# Nanobody design against a DUF4325 domain-containing protein

The target is a DUF4325 domain-containing protein from the Parcubacteria group.

Target sequence: MGKTFIFNKERRGFYERMFRGINFLNFMIIELKKFGLTLTSRDDGREALAAFKPSLNNVSEHETIEIHFSGVNTFSPSWGDEFITPLFQIFGERLILVDMNNLSVQATINLLERIHKIKFNVA

Starting nanobody, numbered sequentially along the chain: QVQLVESGGGLVQPGGRLRLSCAASGFTKAPYRMQWYRQSPGTERELVAAIYLSNGGTDYGDSVKGRFTISRDNAKTTVYLEMNSLKPEDTATYYCSAHARGSYYWGRGTQVTVSS

Predicted complex (target, then binder):
Amino acid sequence: MGKTFIFNKERRGFYERMFRGINFLNFMIIELKKFGLTLTSRDDGREALAAFKPSLNNVSEHETIEIHFSGVNTFSPSWGDEFITPLFQIFGERLILVDMNNLSVQATINLLERIHKIKFNVA
Amino acid sequence: QVQLVESGGGLVQPGGRLRLSCAASGFTKAPYRMQWYRQSPGTERELVAAIYLSNGGTDYGDSVKGRFTISRDNAKTTVYLEMNSLKPEDTATYYCSAHARGSYYWGRGTQVTVSS
């Protein structure tokens, strides 16, 4: 069966009023809160990525993956390094970090950027 | 309301050059990527070039690497596509597109015709 795409239905009417084109490209949104609100265990981060990996095959060539941090209360370098870092190795520039208002998230992402000498695309 | 307005298309000889522009306005949440897609009759849209507005990274379709360059102005409201060494195979409608948090936006397109 086809891959599940996450579109906000509230925004569907917005597309129809603003543009005639409709996004049918296979990009992906991962909401980290679905793995928990306190994301601190390295093992849990590794298991979360392993559980999600089969879905990654459905992302179209050149399309993006958005990682949404909305709702996450705590996000540690250990969890992030097992989930975010491997995704960046796979997708590079196509990995987009979204809703990074939480200070724990910001601190962790900044640390991962320094440790791995990379710069994430943030939205 | 969001607008993406392409310009710069036209008729050009093989080996020629064109510069496309896309002016963006009306976004309440800034896009994180702007891109050019193209489509010929009977084919699906394909990525030509993309630029990531946060870190300046770029991505190109295989058929245009080394010939086309995407860039943006300092205000990040206009993106450009410099098209060099144009081939008849580059004939298509070129669409400006923007990707903002879970949403794709599309312009009307501008025609590029490379005639031998």

All structures and all gains or losses in binding described here are computed, not measured.

## 1. Y32→F, Y52→N, R101→I and Y104→H

Binder Y32 hydrogen-bonds to target T64 and E66, and Y52 lies against target E93, R94, I96 and N121. Binder R101 forms a salt bridge with target D99, while Y104 touches target L25, F27 and E63.

Predicted binding is much weaker. The mutant has no reliable pose, so no single replacement can be blamed.

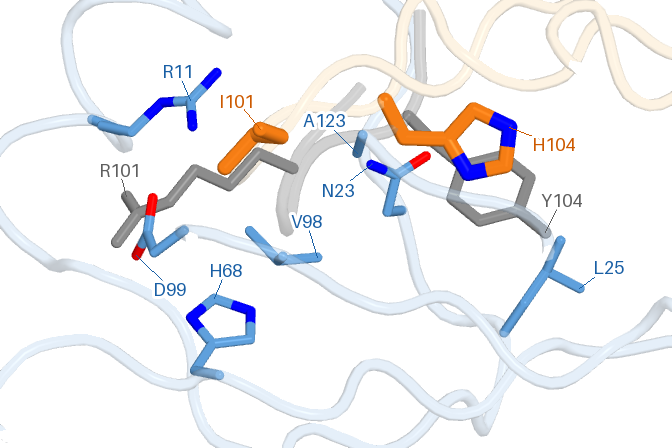
Y104→H and R101→I overlaid on the earlier pose near target L25, V98 and D99, with old side chains gray, new ones orange and target residues blue. Here and below, any dashes link polar atoms that lie close in one sampled model; only those that persist from model to model count as bonds in the text.

## 2. R33→H, Y52→L, A100→L and Y104→F

Binder R33 hydrogen-bonds to the target's H62 backbone and pairs with its E63. Binder Y52 and Y104 hold the contacts just described, while A100 has no steady partner.

This mutant ranks far worse and cannot be placed confidently. Disturbing several contacts at once may be too much, and the starting design remains the running best.

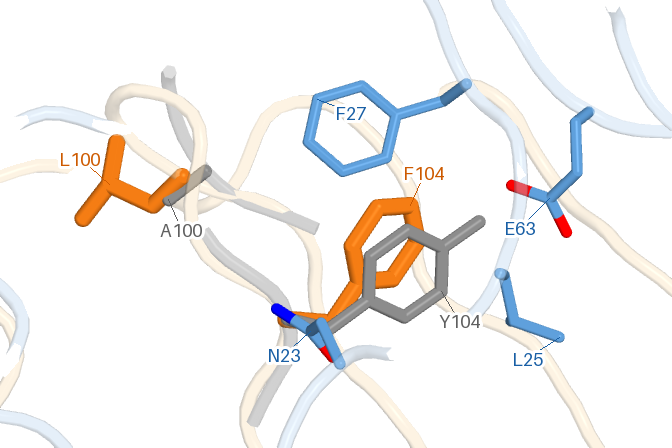
Y104→F and A100→L overlaid on the earlier pose, with target L25, F27 and E63.

## 3. N55→S and G102→T

In the binder's CDR2, N55 hydrogen-bonds to target E93, N121 and the K119 backbone. In CDR3, the G102 backbone bonds to target E66.

Predicted binding is improved, making this the running best. Binder S55 keeps only the E93 bond, while T102 retains the backbone bond and adds packing against target I29. Either replacement could be responsible, but asparagine's extra bonds appear dispensable.

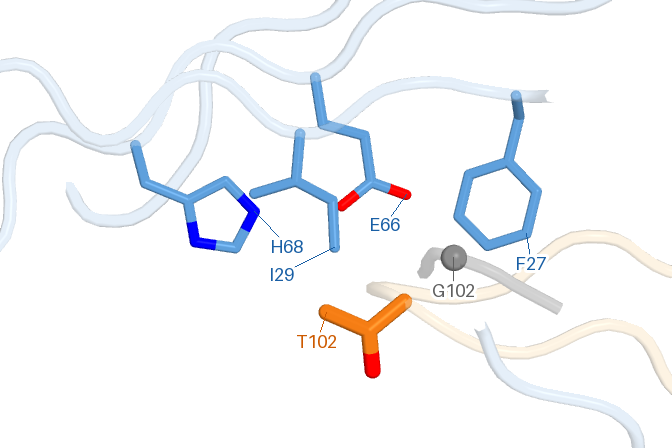
G102→T beside target F27, I29 and E66.

## 4. Y52→G and Y104→F

In the running best, binder Y52 rests on target E93. Binder Y104 contacts target F7, L25 and F27 and hydrogen-bonds to E63.

The mutant ranks far worse. Binder G52 makes no steady contact, and F104 keeps its hydrophobic neighbors but loses the E63 bond. The pose shifts, separating binder Y32 from target T64 and R33 from the target's H62 backbone. Removing the ring at 52 may cost support for these nearby contacts.

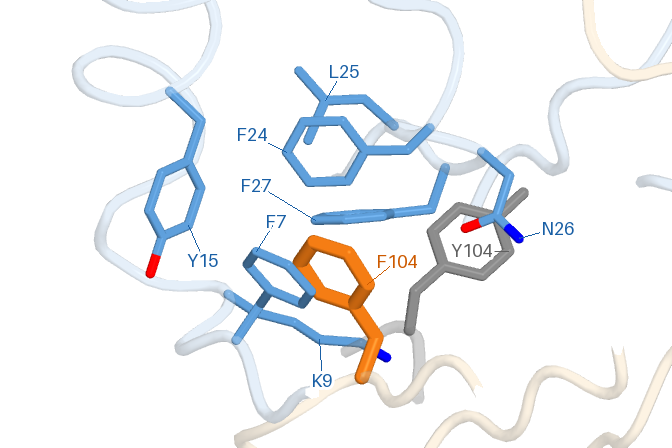
Y104→F among target F7, F24, L25 and F27.

## 5. T102→G and Y104→I

Binder T102, which touches target I29, reverts to glycine. Binder Y104, the partner of target L25, F27 and E63, becomes a smaller aliphatic residue.

Predicted binding is stronger, and both replacements carry forward. Binder G102 still bonds to target E66, and I104 keeps its packing on target F7 and F27 and a backbone bond to F7. Binder H99 switches its hydrogen bond from target T64 to E63, perhaps covering for the lost hydroxyl. Position 104 apparently needs no aromatic ring.

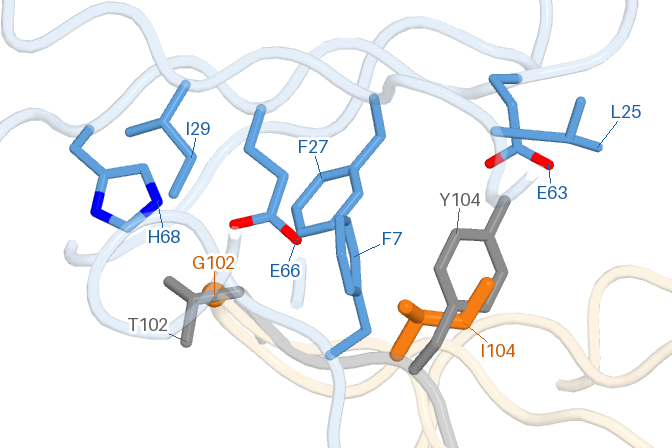
Y104→I and T102→G near target F7, F27, I29 and E66.

## 6. S55→L and R101→L

Binder S55 hydrogen-bonds to target E93, while R101 lies on target V98 and pairs with D99.

Predicted binding is reduced. Binder L55 touches target K119 and N121, and L101 keeps V98, but neither can make the former polar interaction. Binder R33 and Y37 also lose their bonds to target E63. The added hydrophobic surface seems insufficient to repay these losses.

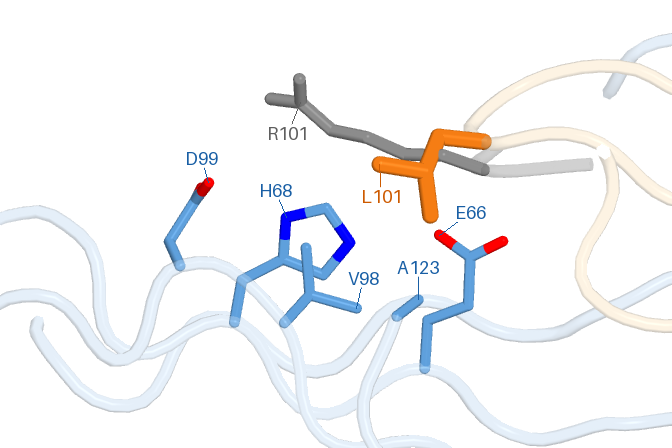
R101→L beside target V98 and D99.

## 7. Y32→F

This replacement removes only the hydroxyl of binder Y32, in CDR1. That group bonds to target T64 and E66, while the residue also packs against I96 and A123.

The mutant ranks worse. Binder F32 still touches target E66, I96 and A123 but loses both hydrogen bonds and its T64 contact. Although binder H99 takes up bonds to T64 and E66, tyrosine seems the better match for strands that expose polar and hydrophobic groups side by side.

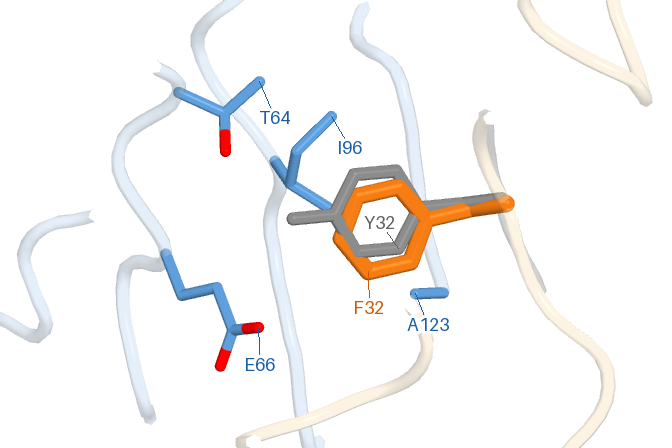
Y32→F with target T64, E66, I96 and A123.

## 8. R33→Y and Y52→R

Binder R33 engages target H62, E63 and T64, and binder Y52 packs against target E93 and R94.

Predicted binding is far weaker, with no dependable pose. Exchanging the ring and the charge between these positions may suit neither site, though their effects cannot be separated.

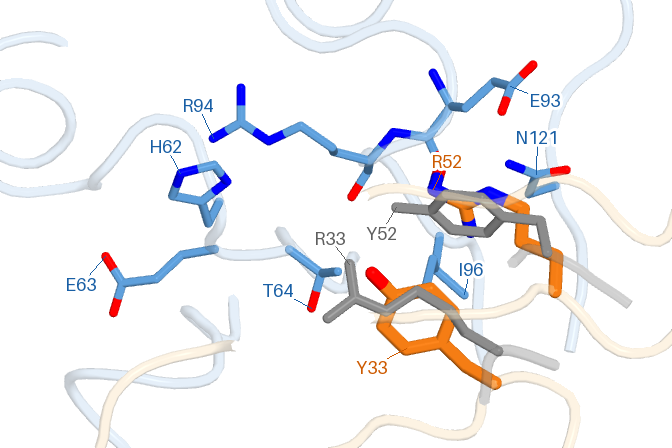
Y52→R and R33→Y near target H62, E63, E93 and R94.

## 9. G57→Y and D59→H

In CDR2, binder G57 only grazes target E93, and D59 hydrogen-bonds to target H62.

This mutant ranks below the running best. Binder Y57 reaches target I96 and N121, and H59 bonds to the target's H62 backbone. However, the pose moves, taking binder Y32 away from target T64 and I96 toward H68 and V98. The added bulk probably displaces a more useful contact.

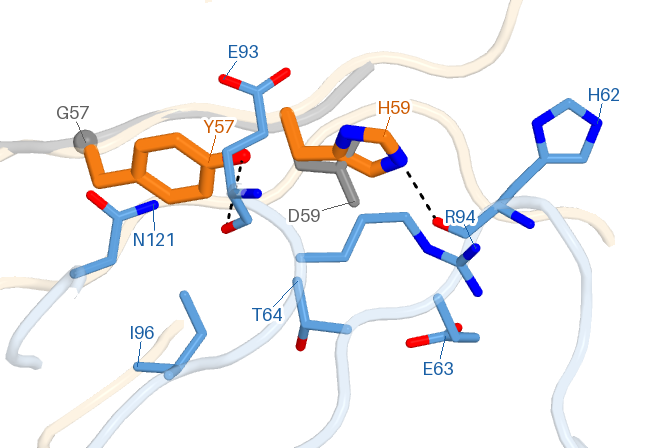
G57→Y and D59→H near target H62, I96 and N121, with the earlier binder overlaid on the new pose.

## 10. R101→P

Binder R101 packs against target V98 and supplies the salt bridge to D99.

Predicted binding is stronger, so proline joins the running best. The pose shifts, and binder P101 keeps V98 while giving up the salt bridge. The contacts do not explain the gain; proline may stiffen CDR3 in a favorable shape.

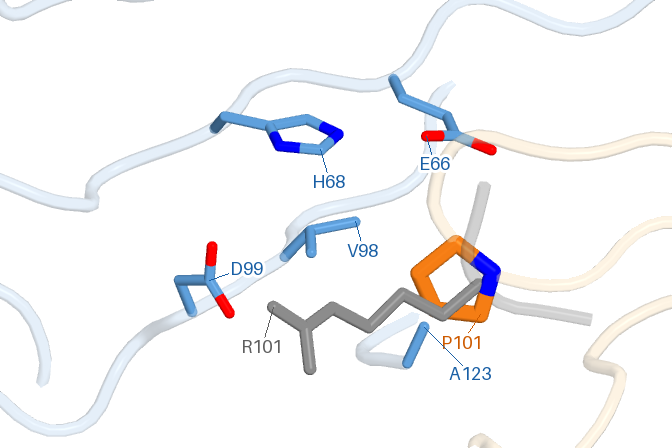
R101→P beside target V98 and D99.

## 11. Y32→I and P101→K

Binder Y32 still bridges target T64 and E66, and P101 sits on target V98.

The mutant ranks much worse. Binder K101 restores the salt bridge to target D99, but I32 touches only target I96 and A123. In the shifted pose, binder R33, Y37 and H99 all lose their bonds to target E63. Both replacements undo features favored in single mutants, so both probably contribute.

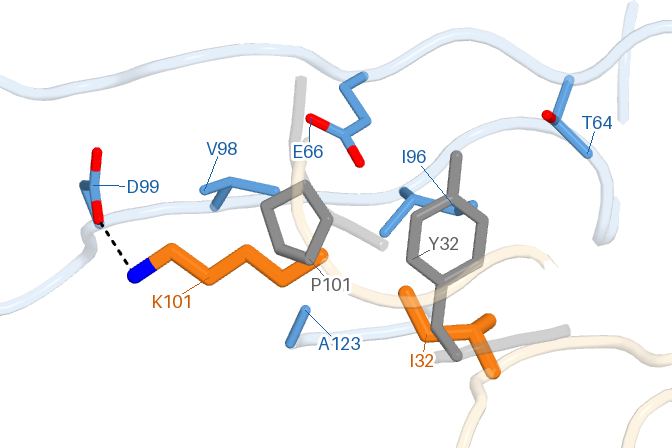
Y32→I and P101→K with target T64, E66, I96 and D99.

## 12. Y32→A and D59→E

Binder Y32 loses the ring and hydroxyl that meet target T64, E66, I96 and A123. Binder D59, bonded to target H62, lengthens by one carbon.

Predicted binding is weaker. The pose shifts, binder A32 retains only target I96, and E59 merely brushes target H62 and R94. The lost hydrogen bonds at both positions are a likely cause.

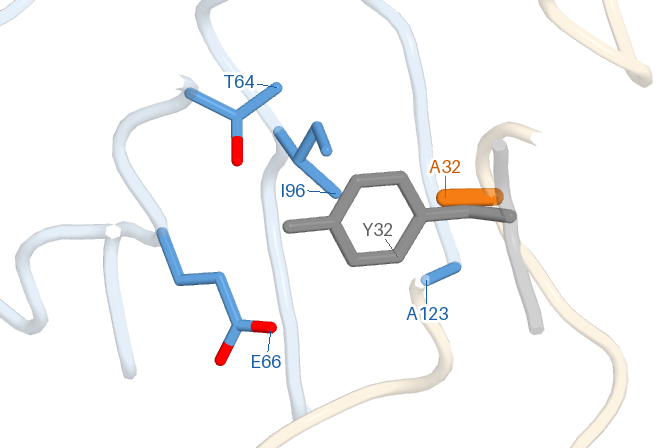
Y32→A with target T64, E66, I96 and A123.

## 13. H99→L, S103→I, I104→E and Y105→R

In CDR3, binder H99 and I104 pack against target F27, with H99 also bonding to target E63. Binder S103 scarcely touches the target, and Y105 has no steady contact.

The mutant ranks better and becomes the running best. In a shifted pose, binder L99 packs against target N26 and T64. Binder E104 lies along target L25, N26 and F27, hydrogen-bonding to both the side chain and backbone of N26, and framework Y37 also bonds to N26. Binder I103 and R105 add little direct contact. The N26 network plausibly outweighs the lost bonds to E63, although no replacement is isolated.

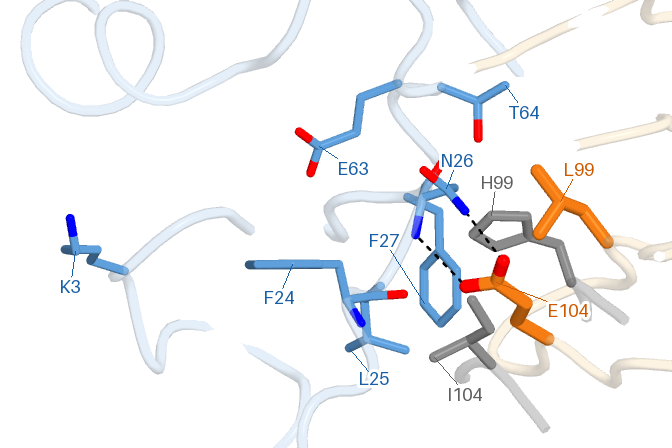
I104→E and H99→L around target L25, N26, F27 and T64.

## 14. Y52→K

Binder Y52 lies against the target loop carrying E93 and R94.

Predicted binding is greatly reduced, and no convincing pose emerges. Lysine could in principle pair with E93, but it would also approach the positive R94. A flexible chain probably cannot replace the broad packing surface of the ring.

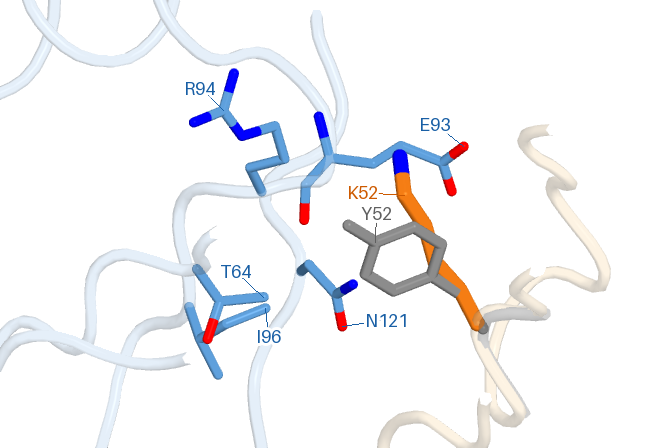
Y52→K overlaid on the earlier pose, near target E93 and R94.

## 15. Y52→F and A100→S

Binder Y52 keeps its ring, which meets target E93 and R94, but loses its hydroxyl. Binder A100, in marginal contact with target E66, gains one.

The mutant ranks worse, though less severely than the lysine mutant. Binder F52 retains both contacts and adds target T64, while S100 remains marginal and L99 loses target N26. The ring seems to preserve the pose, but the contacts do not clearly explain the decline.

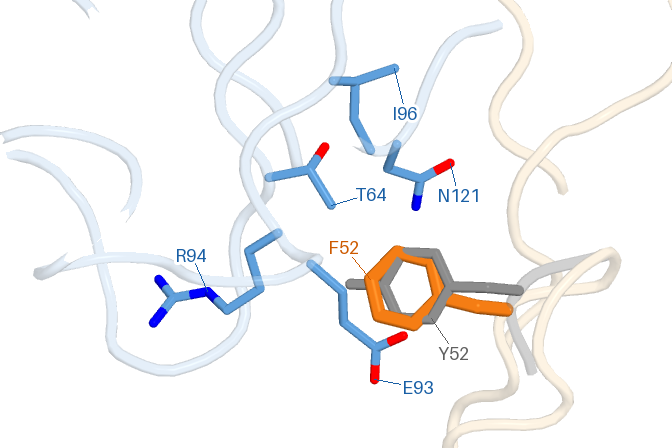
Y52→F beside target T64, E93 and R94.

## 16. R33→W and I103→L

Binder R33 now bonds to the target's H62 backbone and packs against T64, while I103 only skims target F27.

Predicted binding is much weaker, and the pose is uncertain. Since position 103 contributes little contact, the bulky tryptophan is the likelier cause. Neither replacement is kept.

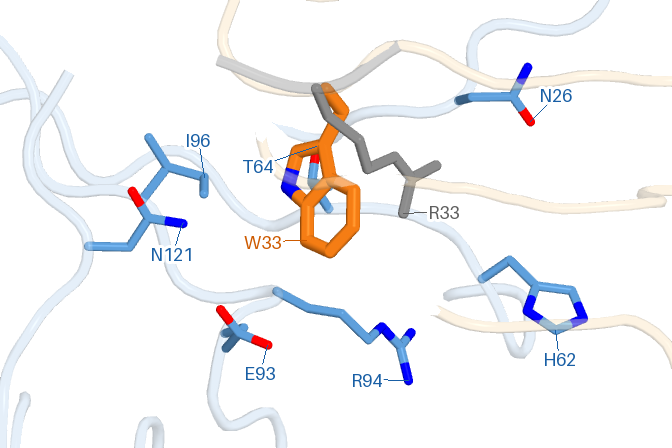
R33→W overlaid on the earlier pose, near target H62 and T64.

## The final design and what the target favors

Mutant 13 is the overall best, ranking far above the start with a confidently predicted interface. It carries N55→S, H99→L, R101→P, S103→I, Y104→E and Y105→R.

Final sequence: QVQLVESGGGLVQPGGRLRLSCAASGFTKAPYRMQWYRQSPGTERELVAAIYLSSGGTDYGDSVKGRFTISRDNAKTTVYLEMNSLKPEDTATYYCSALAPGIERWGRGTQVTVSS

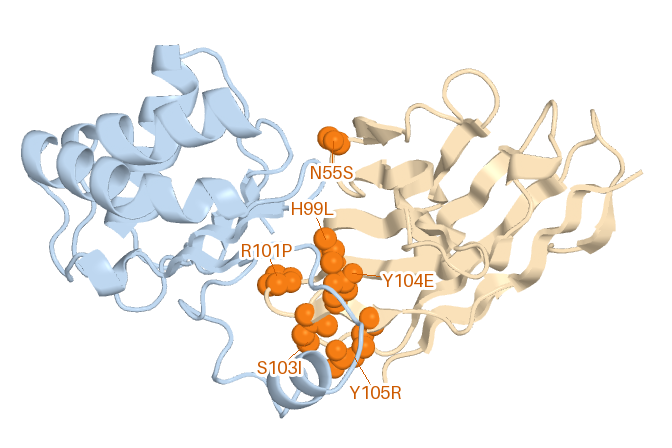
The final complex, with the target pale blue, the binder pale orange and side chains that differ from the start as orange spheres.

The predictions favor tyrosine at binder 32, bonding to target T64 and E66 while covering I96 and A123, and at binder 52, against target E93 and R94. They also favor keeping binder R33 and D59 at target H62, although these were changed only alongside other residues. A small polar serine at binder 55 suffices for target E93.

In CDR3, the predictions favor proline at 101 against target V98, with the backbone at 102 bonding to target E66. The best design pairs a hydrophobic L99 with a hydrogen-bond acceptor, E104, around target N26, supported by framework Y37.

The predictions argue against non-aromatic residues at binder 52, removing the hydroxyl at 32, rings at 33, and added bulk at 57 and 59 together. Salt bridges to target D99 and E63 appear expendable and are not worth pursuing at the expense of the two tyrosines' contacts.